# Reading a minibinder interface, mutation by mutation

The target was a bacterial glycosyl transferase family 28 C-terminal domain-containing protein, possibly a single domain of it: MIFVTVGAQMPFDRLIEWVDAWAVAGDRSDVMAQIGPSTFQPKRVRVLPFMDPPTFRRTMMESSCVVAHAGMGTILSALELGKPILVVPRLGALSETRNDHQVATARRFRAEGLVLSAETREAFIAGMAELEAQPPDGPRIPARASDALLDRLRRFVVGEPWPPERESR

The starting design was a 68-residue minibinder: KKLSYSELSQQIYYVYKELGIEEGDEYDDIDEVAEKILKGLKLEFPDHADEEIEEIMDIIEDEYDDLF

Predicted structure:
């Protein structure tokens, strides 16, 4: 099962249209998508109902790979779970988001070999073939911030001083 | 201790998530809290350029701001 997600907040119909056309051409029945508040009606892709965070995590865990917008939280969730992921960044110029932060995110994670990315339809088609050729257990990153860092920040936010540098050795 | 971009992004993202900024009970002003978190992160990661930490923070905050 391929899990497609654009998050819950904004439509990303350009990606959903690309995935749906790919699924039609390949006669796929294993593609399920979270499309946010979009009213687009795919021909082949199955649209999933609204999902809360535990359901989102479980759906991703059950997938073999992920296709997504280049959201930081989505990428980090896939890497925490070791899921191969292909991202397409939202573009500010197309009013898909406010700026080009997702372009920078996609490029930075791609440069580290942690995600596949596509900025054009042609790159997307090639990226789907590459994604399906990957081992089912993709690259992983640590799931948590350090407890020590969290404690220092919690104290600092409420007015305690930052601890001495000597302890950061 | 210099992290890769993905490692630094991961630390900052989970700081936001684990500090429970959306829970709001302990924080009178989310902008003031975010400013203190940014200052603390710069102190924690002195081998990273301030601009790199700021960029990652801006990306994460934009994801939260897009909630309304």

The binder's first helix ran from the target's Arg108, Phe109 and Glu112, past Met72 and the Ile141–Ser146 loop, to the helix carrying Leu149 through Val157. Its second helix met Phe156, Val157 and Trp162, and its third faced Gly71–Gly73, Arg98 and His101.

The structures and binding outcomes here are all computed predictions, with no affinity measurements behind them. Each design was compared with the baseline, the best design up to that point. Mutations always refer to the binder.

## 1. Tyr27Trp

Tyr27Trp was predicted to be tolerated. This loop residue rested against the target's Val157 with either ring. The larger indole found no additional partner, and we kept tyrosine.

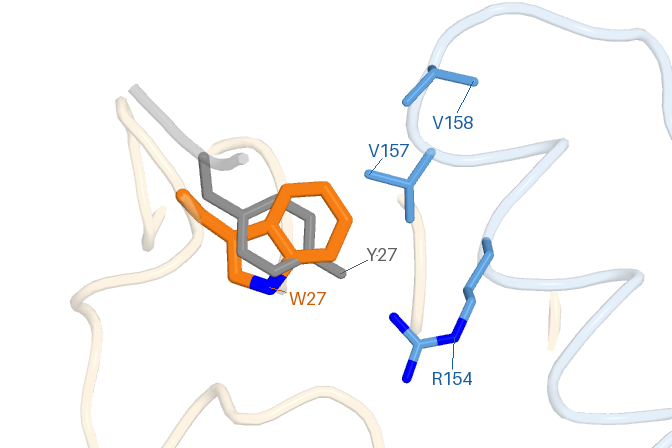
Tyr27Trp near Arg154, Val157 and Val158, with the old side chain gray, the new one orange and target residues blue. Throughout, dashed lines are the polar contacts of just the one model drawn; the text follows the consensus of the predictions, so the two can differ.

## 2. Leu67Pro

Leu67Pro also left predicted binding about the same. Leucine, at the end of the third helix, only grazed the target's Gln9, and proline only grazed Gly73. Proline disrupts helices, but so near the terminus there was probably little to disrupt. The baseline stood.

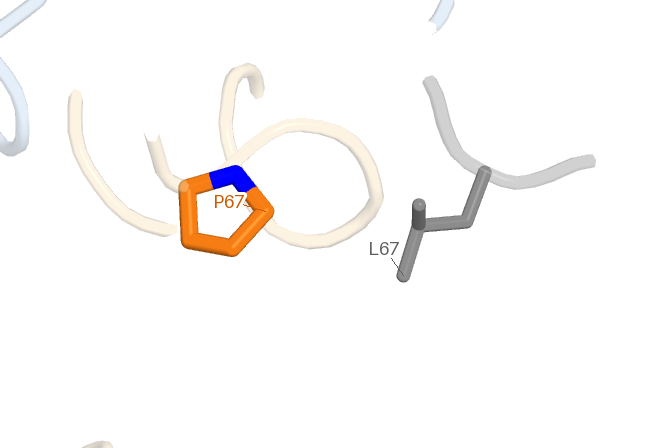
Leu67Pro, with the old binder laid onto the new pose and no target residue close enough to draw.

## 3. Glu63Gln

The prediction for Glu63Gln was neutral. In the third helix, glutamate lay against the target's Gly71 and Met72 and hydrogen-bonded to the backbone of Met72 and Gly73. Glutamine preserved the Gly71 packing and the Met72 bond, suggesting that a polar group could serve here without a charge. Glutamate stayed.

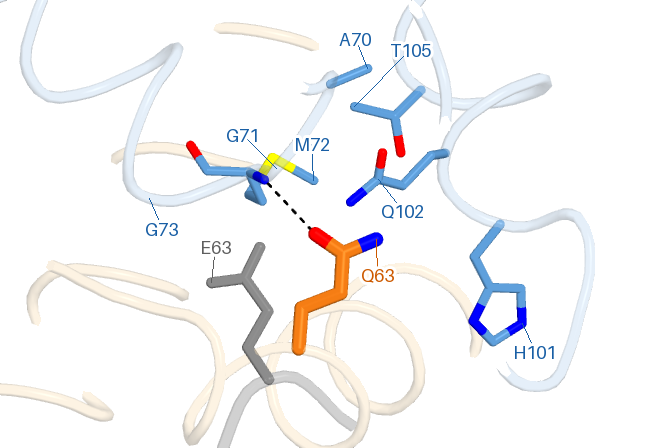
Glu63Gln beside the target's Gly71, Met72, Gly73 and His101.

## 4. Asp58Lys

Reversing a charge with Asp58Lys brought neither a predicted gain nor a loss. This third-helix aspartate hardly reached the target's His101, and lysine had no lasting partner. The binder's Asp62 lost its hydrogen bonds to Asn99 and His101 without evident cost. The mutation was not kept.

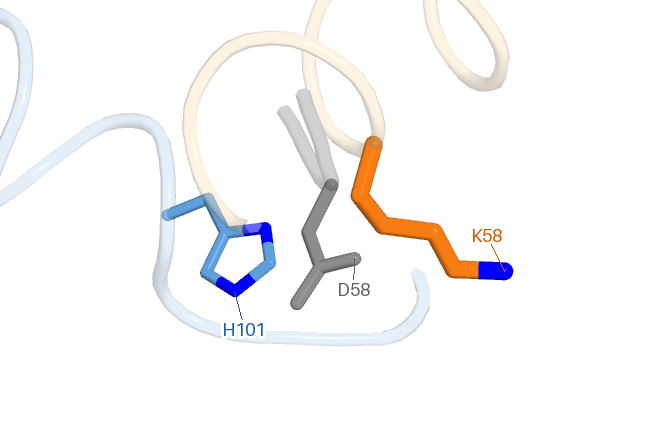
Asp58Lys and the target's His101.

## 5. Tyr5Ala

Tyr5Ala was predicted to be damaging. At the start of the first helix, tyrosine lay against the target's Arg108 and Phe109. Alanine retained only the backbone hydrogen bond to Glu112, while several contacts shifted elsewhere. A methyl group may simply have been too small for this spot, and tyrosine remained.

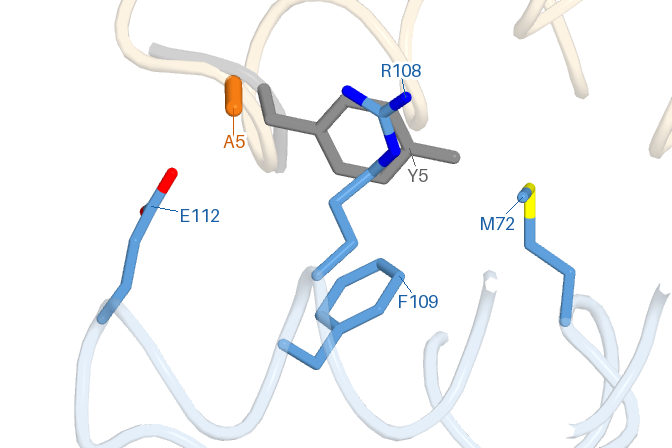
Tyr5Ala with the target's Met72, Arg108, Phe109 and Glu112.

## 6. Glu63Leu

Glu63Leu produced a large predicted loss and was rejected. Leucine still touched the target's Met72 but could not hydrogen-bond to its backbone or that of Gly73. The neighbouring binder residue Asp62 also lost its links to Arg98 and Asn99.

Compare this with glutamine. Backbone NH groups at the start of a helix need acceptors, which glutamate and glutamine offer and leucine lacks. That was the likely difference.

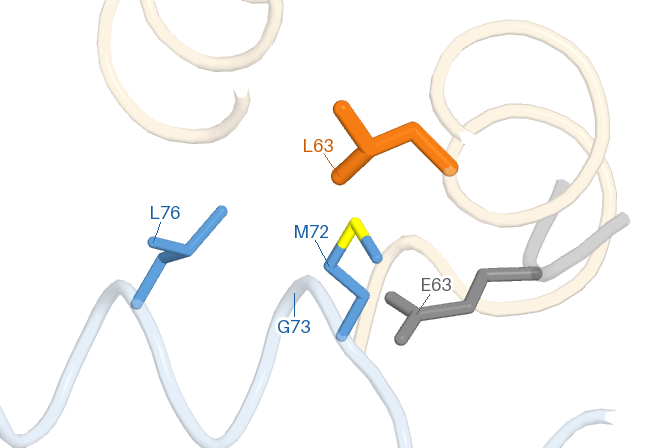
Glu63Leu near the target's Met72, Gly73 and Leu76, with the old binder laid onto the new pose.

## 7. Gln10Ala

Gln10Ala was predicted to be advantageous and became the baseline. From the first helix, glutamine had contacted the target's Ile141 and Pro142 and hydrogen-bonded to the backbone of Pro142 and Arg144. Alanine gave all that up and touched Leu76 instead. Meanwhile, the binder's Tyr14 also reached Leu76, and its Glu18 formed a salt bridge with Arg154.

How could losing hydrogen bonds help? Perhaps the smaller residue let the helix settle better, and the bonds had not repaid the cost of fitting a long polar side chain there.

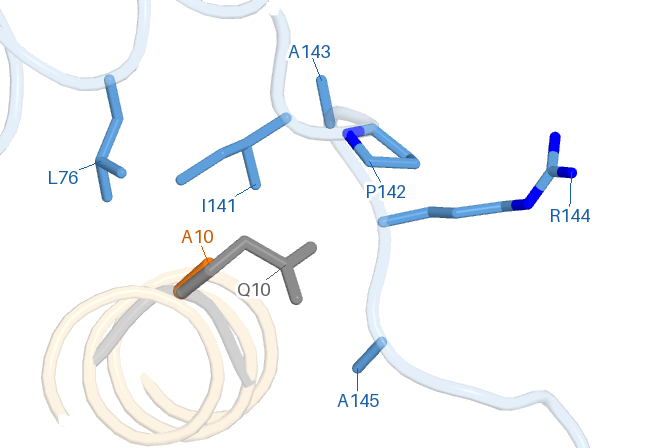
Gln10Ala beside the target's Leu76 and Ile141–Ala145.

## 8. Ser9Glu

Next door, Ser9Glu gave a predicted loss. Serine touched the target's Met72; glutamate kept that contact and added Phe109 and a salt bridge to Arg108. However, the binder's Tyr5 lost its contact with Phe109 and its backbone bond to Glu112, and the Glu18 bridge disappeared. The longer side chain may have displaced more useful interactions, so serine stayed.

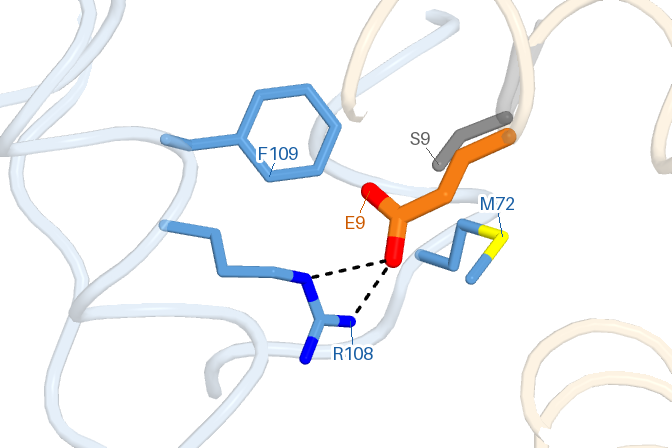
Ser9Glu among the target's Met72, Arg108 and Phe109.

## 9. Gly20Ile

With Gly20Ile came a predicted gain, and we carried it forward. Neither residue at this first-helix position made sustained contact with the target, so direct contacts did not explain the result. Elsewhere, the binder's Ile37 met Val157 and its Asp66 met Met10. Replacing a flexible glycine might have steadied the helix.

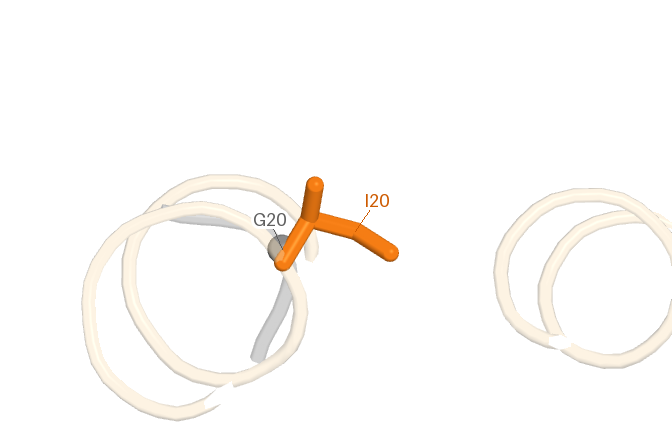
Gly20Ile, with no target residue near enough to be shown.

## 10. Glu18Lys, Lys39Glu, Asp65Glu and Asp66Glu

Together, Glu18Lys, Lys39Glu, Asp65Glu and Asp66Glu were predicted to be advantageous, and all four entered the baseline.

In the first helix, Lys18 stayed against the target's Leu150 but gave up the salt bridge to Arg154. In the second, Glu39 rested on Phe156, which lysine had only skimmed. In the third, the longer Glu65 formed a salt bridge with Arg98, while position 66 exchanged its Arg98 bridge and Met10 contact for a hydrogen bond to Thr97. The binder's Glu55 also paired with Arg108. No single mutation could be given the credit.

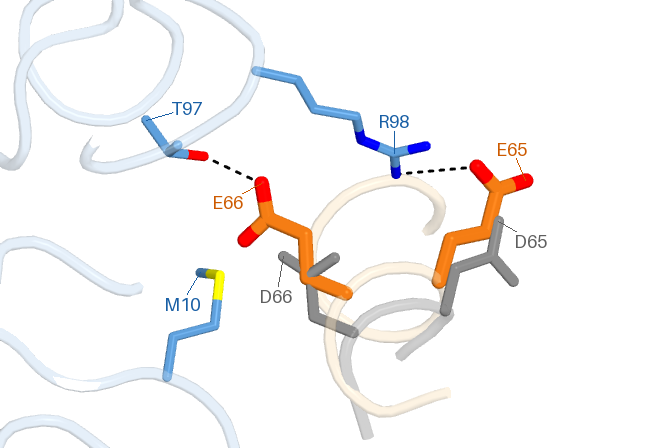
Asp66Glu and Asp65Glu near the target's Met10, Thr97 and Arg98.

## 11. Tyr5Lys

Tyr5Lys was tolerated in the prediction, though not adopted. Like alanine earlier, lysine lost the packing against the target's Arg108 and Phe109 and kept the backbone bond to Glu112. The ring was therefore apparently dispensable in this baseline. Lysine's length, its charge near Glu112, or a new contact between the binder's Ile56 and Arg108 may have compensated.

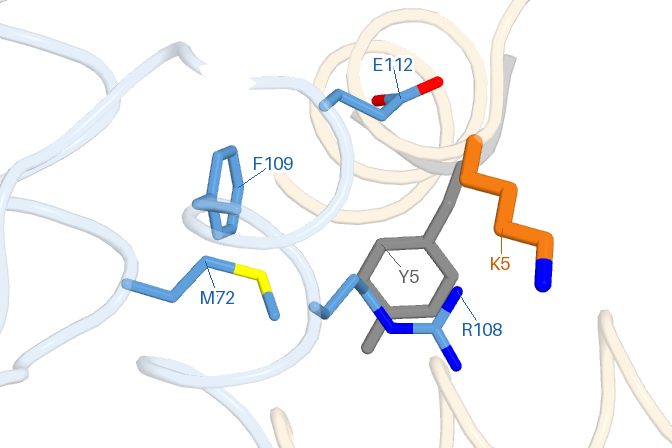
Tyr5Lys with the target's Met72, Arg108, Phe109 and Glu112.

## 12. Lys36Ala

Lys36Ala made no appreciable difference to predicted binding. This second-helix lysine lay across the target's Phe156 and Val157, whereas alanine reached only Val157. The extra reach seemed to matter little, and the baseline was unchanged.

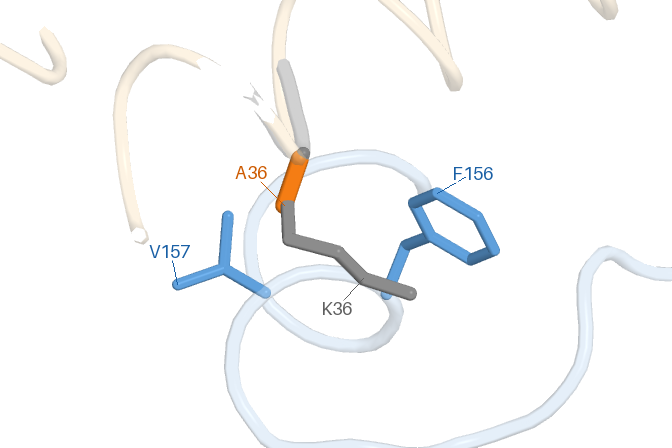
Lys36Ala facing the target's Phe156 and Val157.

## 13. Glu7Gln, Tyr13Trp, Ile37Ala and Gly40Asn

The combination of Glu7Gln, Tyr13Trp, Ile37Ala and Gly40Asn was predicted to be severely damaging. In the first helix, Gln7 lost a faint contact with the target's Ile141, and Trp13 kept Gly73 and Leu76 but lost Met72. In the second, Ala37 no longer reached Val157. Asn40 filled space that glycine had left, contacting Leu153 and Phe156 and hydrogen-bonding to Arg152.

Nearby binder residues lost contacts with Arg154, Phe156 and Trp162. Lost hydrophobic packing and crowding at position 40 were both plausible causes, but could not be separated. We discarded the set.

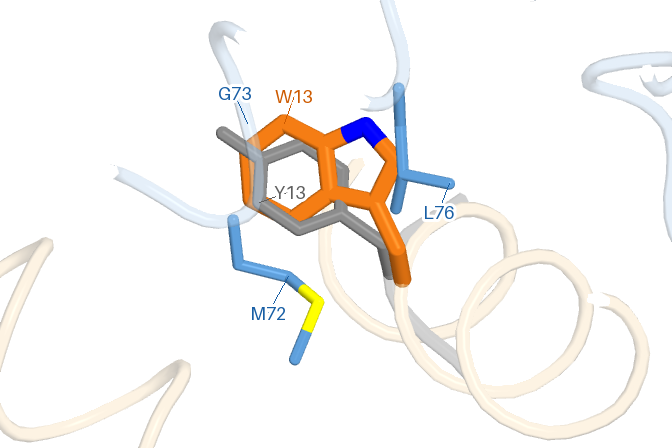
Tyr13Trp against the target's Met72, Gly73 and Leu76.

## 14. Leu43Lys

For Leu43Lys, the predicted outcome was essentially level. Both side chains, late in the second helix, rested on the target's Phe156 and Trp162. Lysine's hydrocarbon stem could presumably stand in for leucine while its charge stayed in water. Leucine was retained.

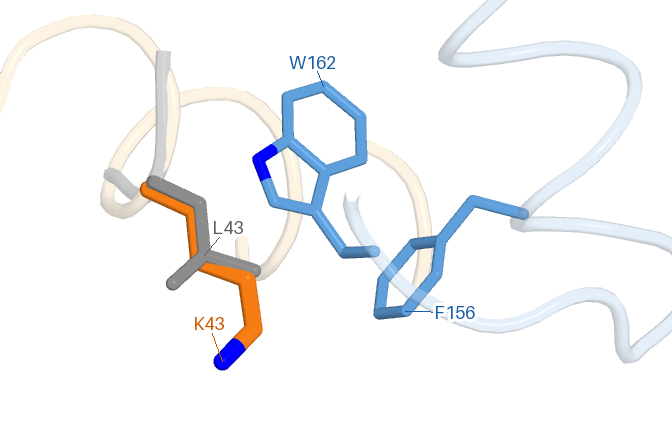
Leu43Lys beside the target's Phe156 and Trp162.

## 15. Tyr5Phe, Ser6Gly, Glu23Asn and Ile56Val

A predicted loss followed from combining Tyr5Phe, Ser6Gly, Glu23Asn and Ile56Val, and none was kept. Phe5 preserved tyrosine's contacts, but Gly6 lost serine's side-chain hydrogen bond to the target's Glu112 and its contact with Phe109. At the other end of that helix, Asn23 gave up a salt bridge to Arg154. In the third helix, the shorter Val56 scarcely reached Met72. These losses may have added up, though none was tested alone.

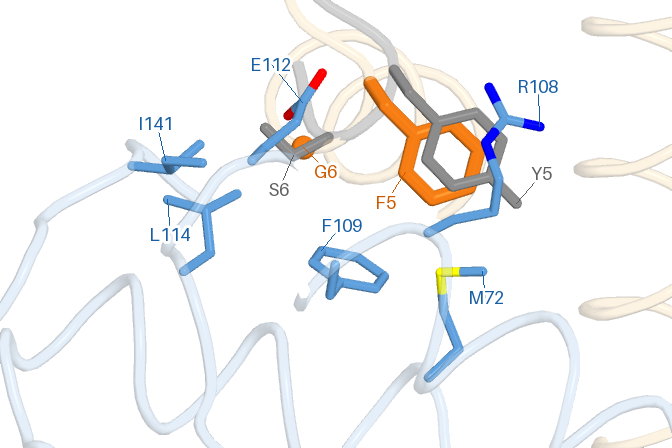
Ser6Gly and Tyr5Phe near the target's Arg108, Phe109 and Glu112.

## 16. Ile56Trp

Ile56Trp was predicted to be tolerated. Isoleucine touched the target's Met72, and tryptophan extended to Arg108 and Phe109 as well. Yet the binder's Tyr5 lost Phe109, Ser9 lost Met72 and Glu52 lost its bridge to Arg108. The ring seemed to take over its neighbours' work with no net benefit, so isoleucine remained.

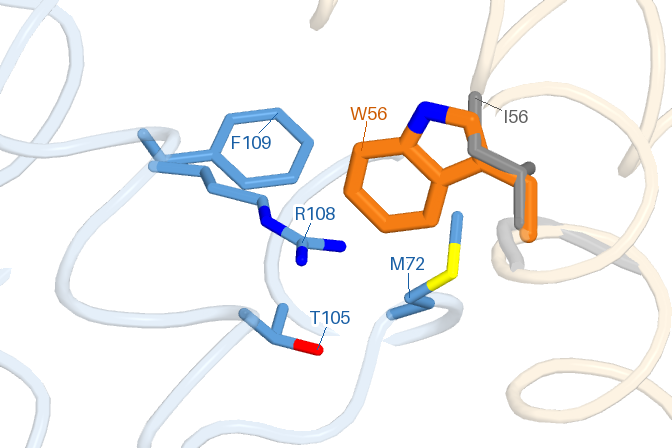
Ile56Trp among the target's Met72, Thr105, Arg108 and Phe109.

## 17. Tyr14Phe, Glu39Ala, Leu43Phe and Asp at 66

Tyr14Phe, Glu39Ala, Leu43Phe and Glu66Asp were jointly predicted to be damaging. In the first helix, Phe14 added the target's Ala143 and Leu150 to tyrosine's contacts with Arg144 and Ala145. Asp66 traded the Thr97 hydrogen bond for an Arg98 salt bridge.

Along the second helix, however, Ala39 and Phe43 both largely let go of Phe156, and the binder's Glu44 lost Trp162. Poorer coverage of this aromatic patch was one possible explanation. The baseline held.

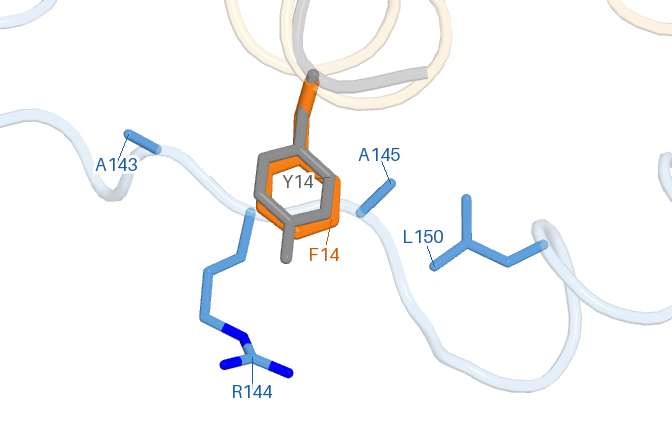
Tyr14Phe beside the target's Ala143, Arg144, Ala145 and Leu150.

## 18. Ala10Glu

Ala10Glu resulted in a predicted loss and was dropped. Alanine sat lightly against the target's Leu76 and Ile141–Ala143. Glutamate pressed on Ile141 and Arg144 without forming a salt bridge, while the binder's Tyr13 lost Met72 and its Ile37 lost Val157. Like the original glutamine, it fared worse than alanine, suggesting that this spot suited a small, nonpolar residue.

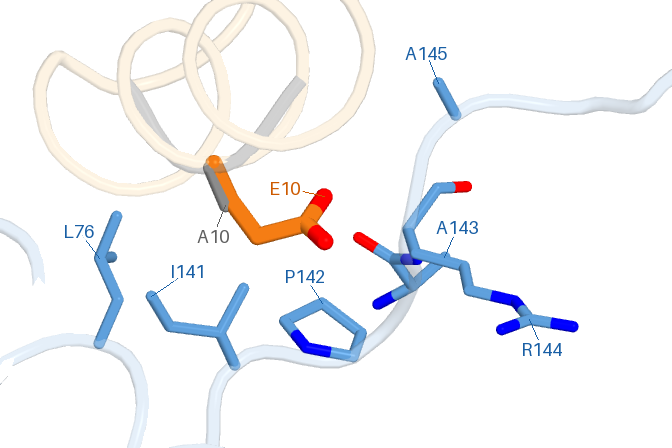
Ala10Glu beside the target's Leu76 and Ile141–Ala145.

## 19. Glu7Tyr

Glu7Tyr left the prediction about where it was. This first-helix glutamate had only brushed the target's Ile141, whereas tyrosine lay against both Ile141 and Pro142. The binder's Glu55 lost its Arg108 bridge, which may have offset the new packing. We kept glutamate.

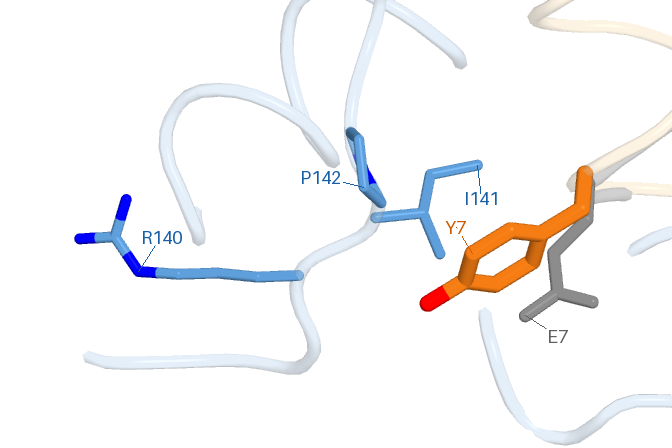
Glu7Tyr near the target's Arg140, Ile141 and Pro142.

## What this target wants

The best design was design 10, carrying Gln10Ala, Glu18Lys, Gly20Ile, Lys39Glu, Asp65Glu and Asp66Glu. Its predicted binding was far better than that of the starting design, with a confidently modelled interface.

Its sequence was: KKLSYSELSAQIYYVYKKLIIEEGDEYDDIDEVAEKILEGLKLEFPDHADEEIEEIMDIIEDEYEELF

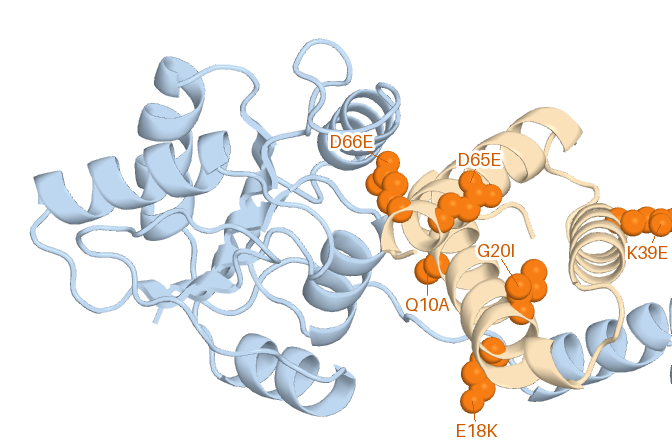
The final complex, with the target pale blue, the binder pale orange and side chains that differ from the start as orange spheres.

The predictions favored covering two hydrophobic regions of the target. Around Met72, the binder used Ser9, Tyr13, Ile56, Ile59 and Ile60. From Leu149 to Trp162, it used Val15, Leu19, Val33, Ile37, Leu43 and Phe45, though lysine also served at 43. Between them, Gln11 and Tyr14 held the target's Arg144–Ala145 loop. Many of these positions were never mutated alone, so their roles rested on modelled contacts.

Among polar contacts, the clearest preference was for a hydrogen-bond acceptor at binder position 63, facing the backbone of Met72 and Gly73. Ser6 engaged the target's Glu112, and the binder's glutamates at 23, 44, 52, 55 and 65 paired with target arginines. The predictions also favored small alanine at 10, a substantial side chain such as tyrosine or lysine at 5, and isoleucine over glycine at 20.

They disfavored leucine at 63, alanine at 5, glutamate at 9 and long polar residues at 10. Added bulk at 7, 27 or 56 brought no predicted gain, and a new contact was worth little when it came at the expense of those around it.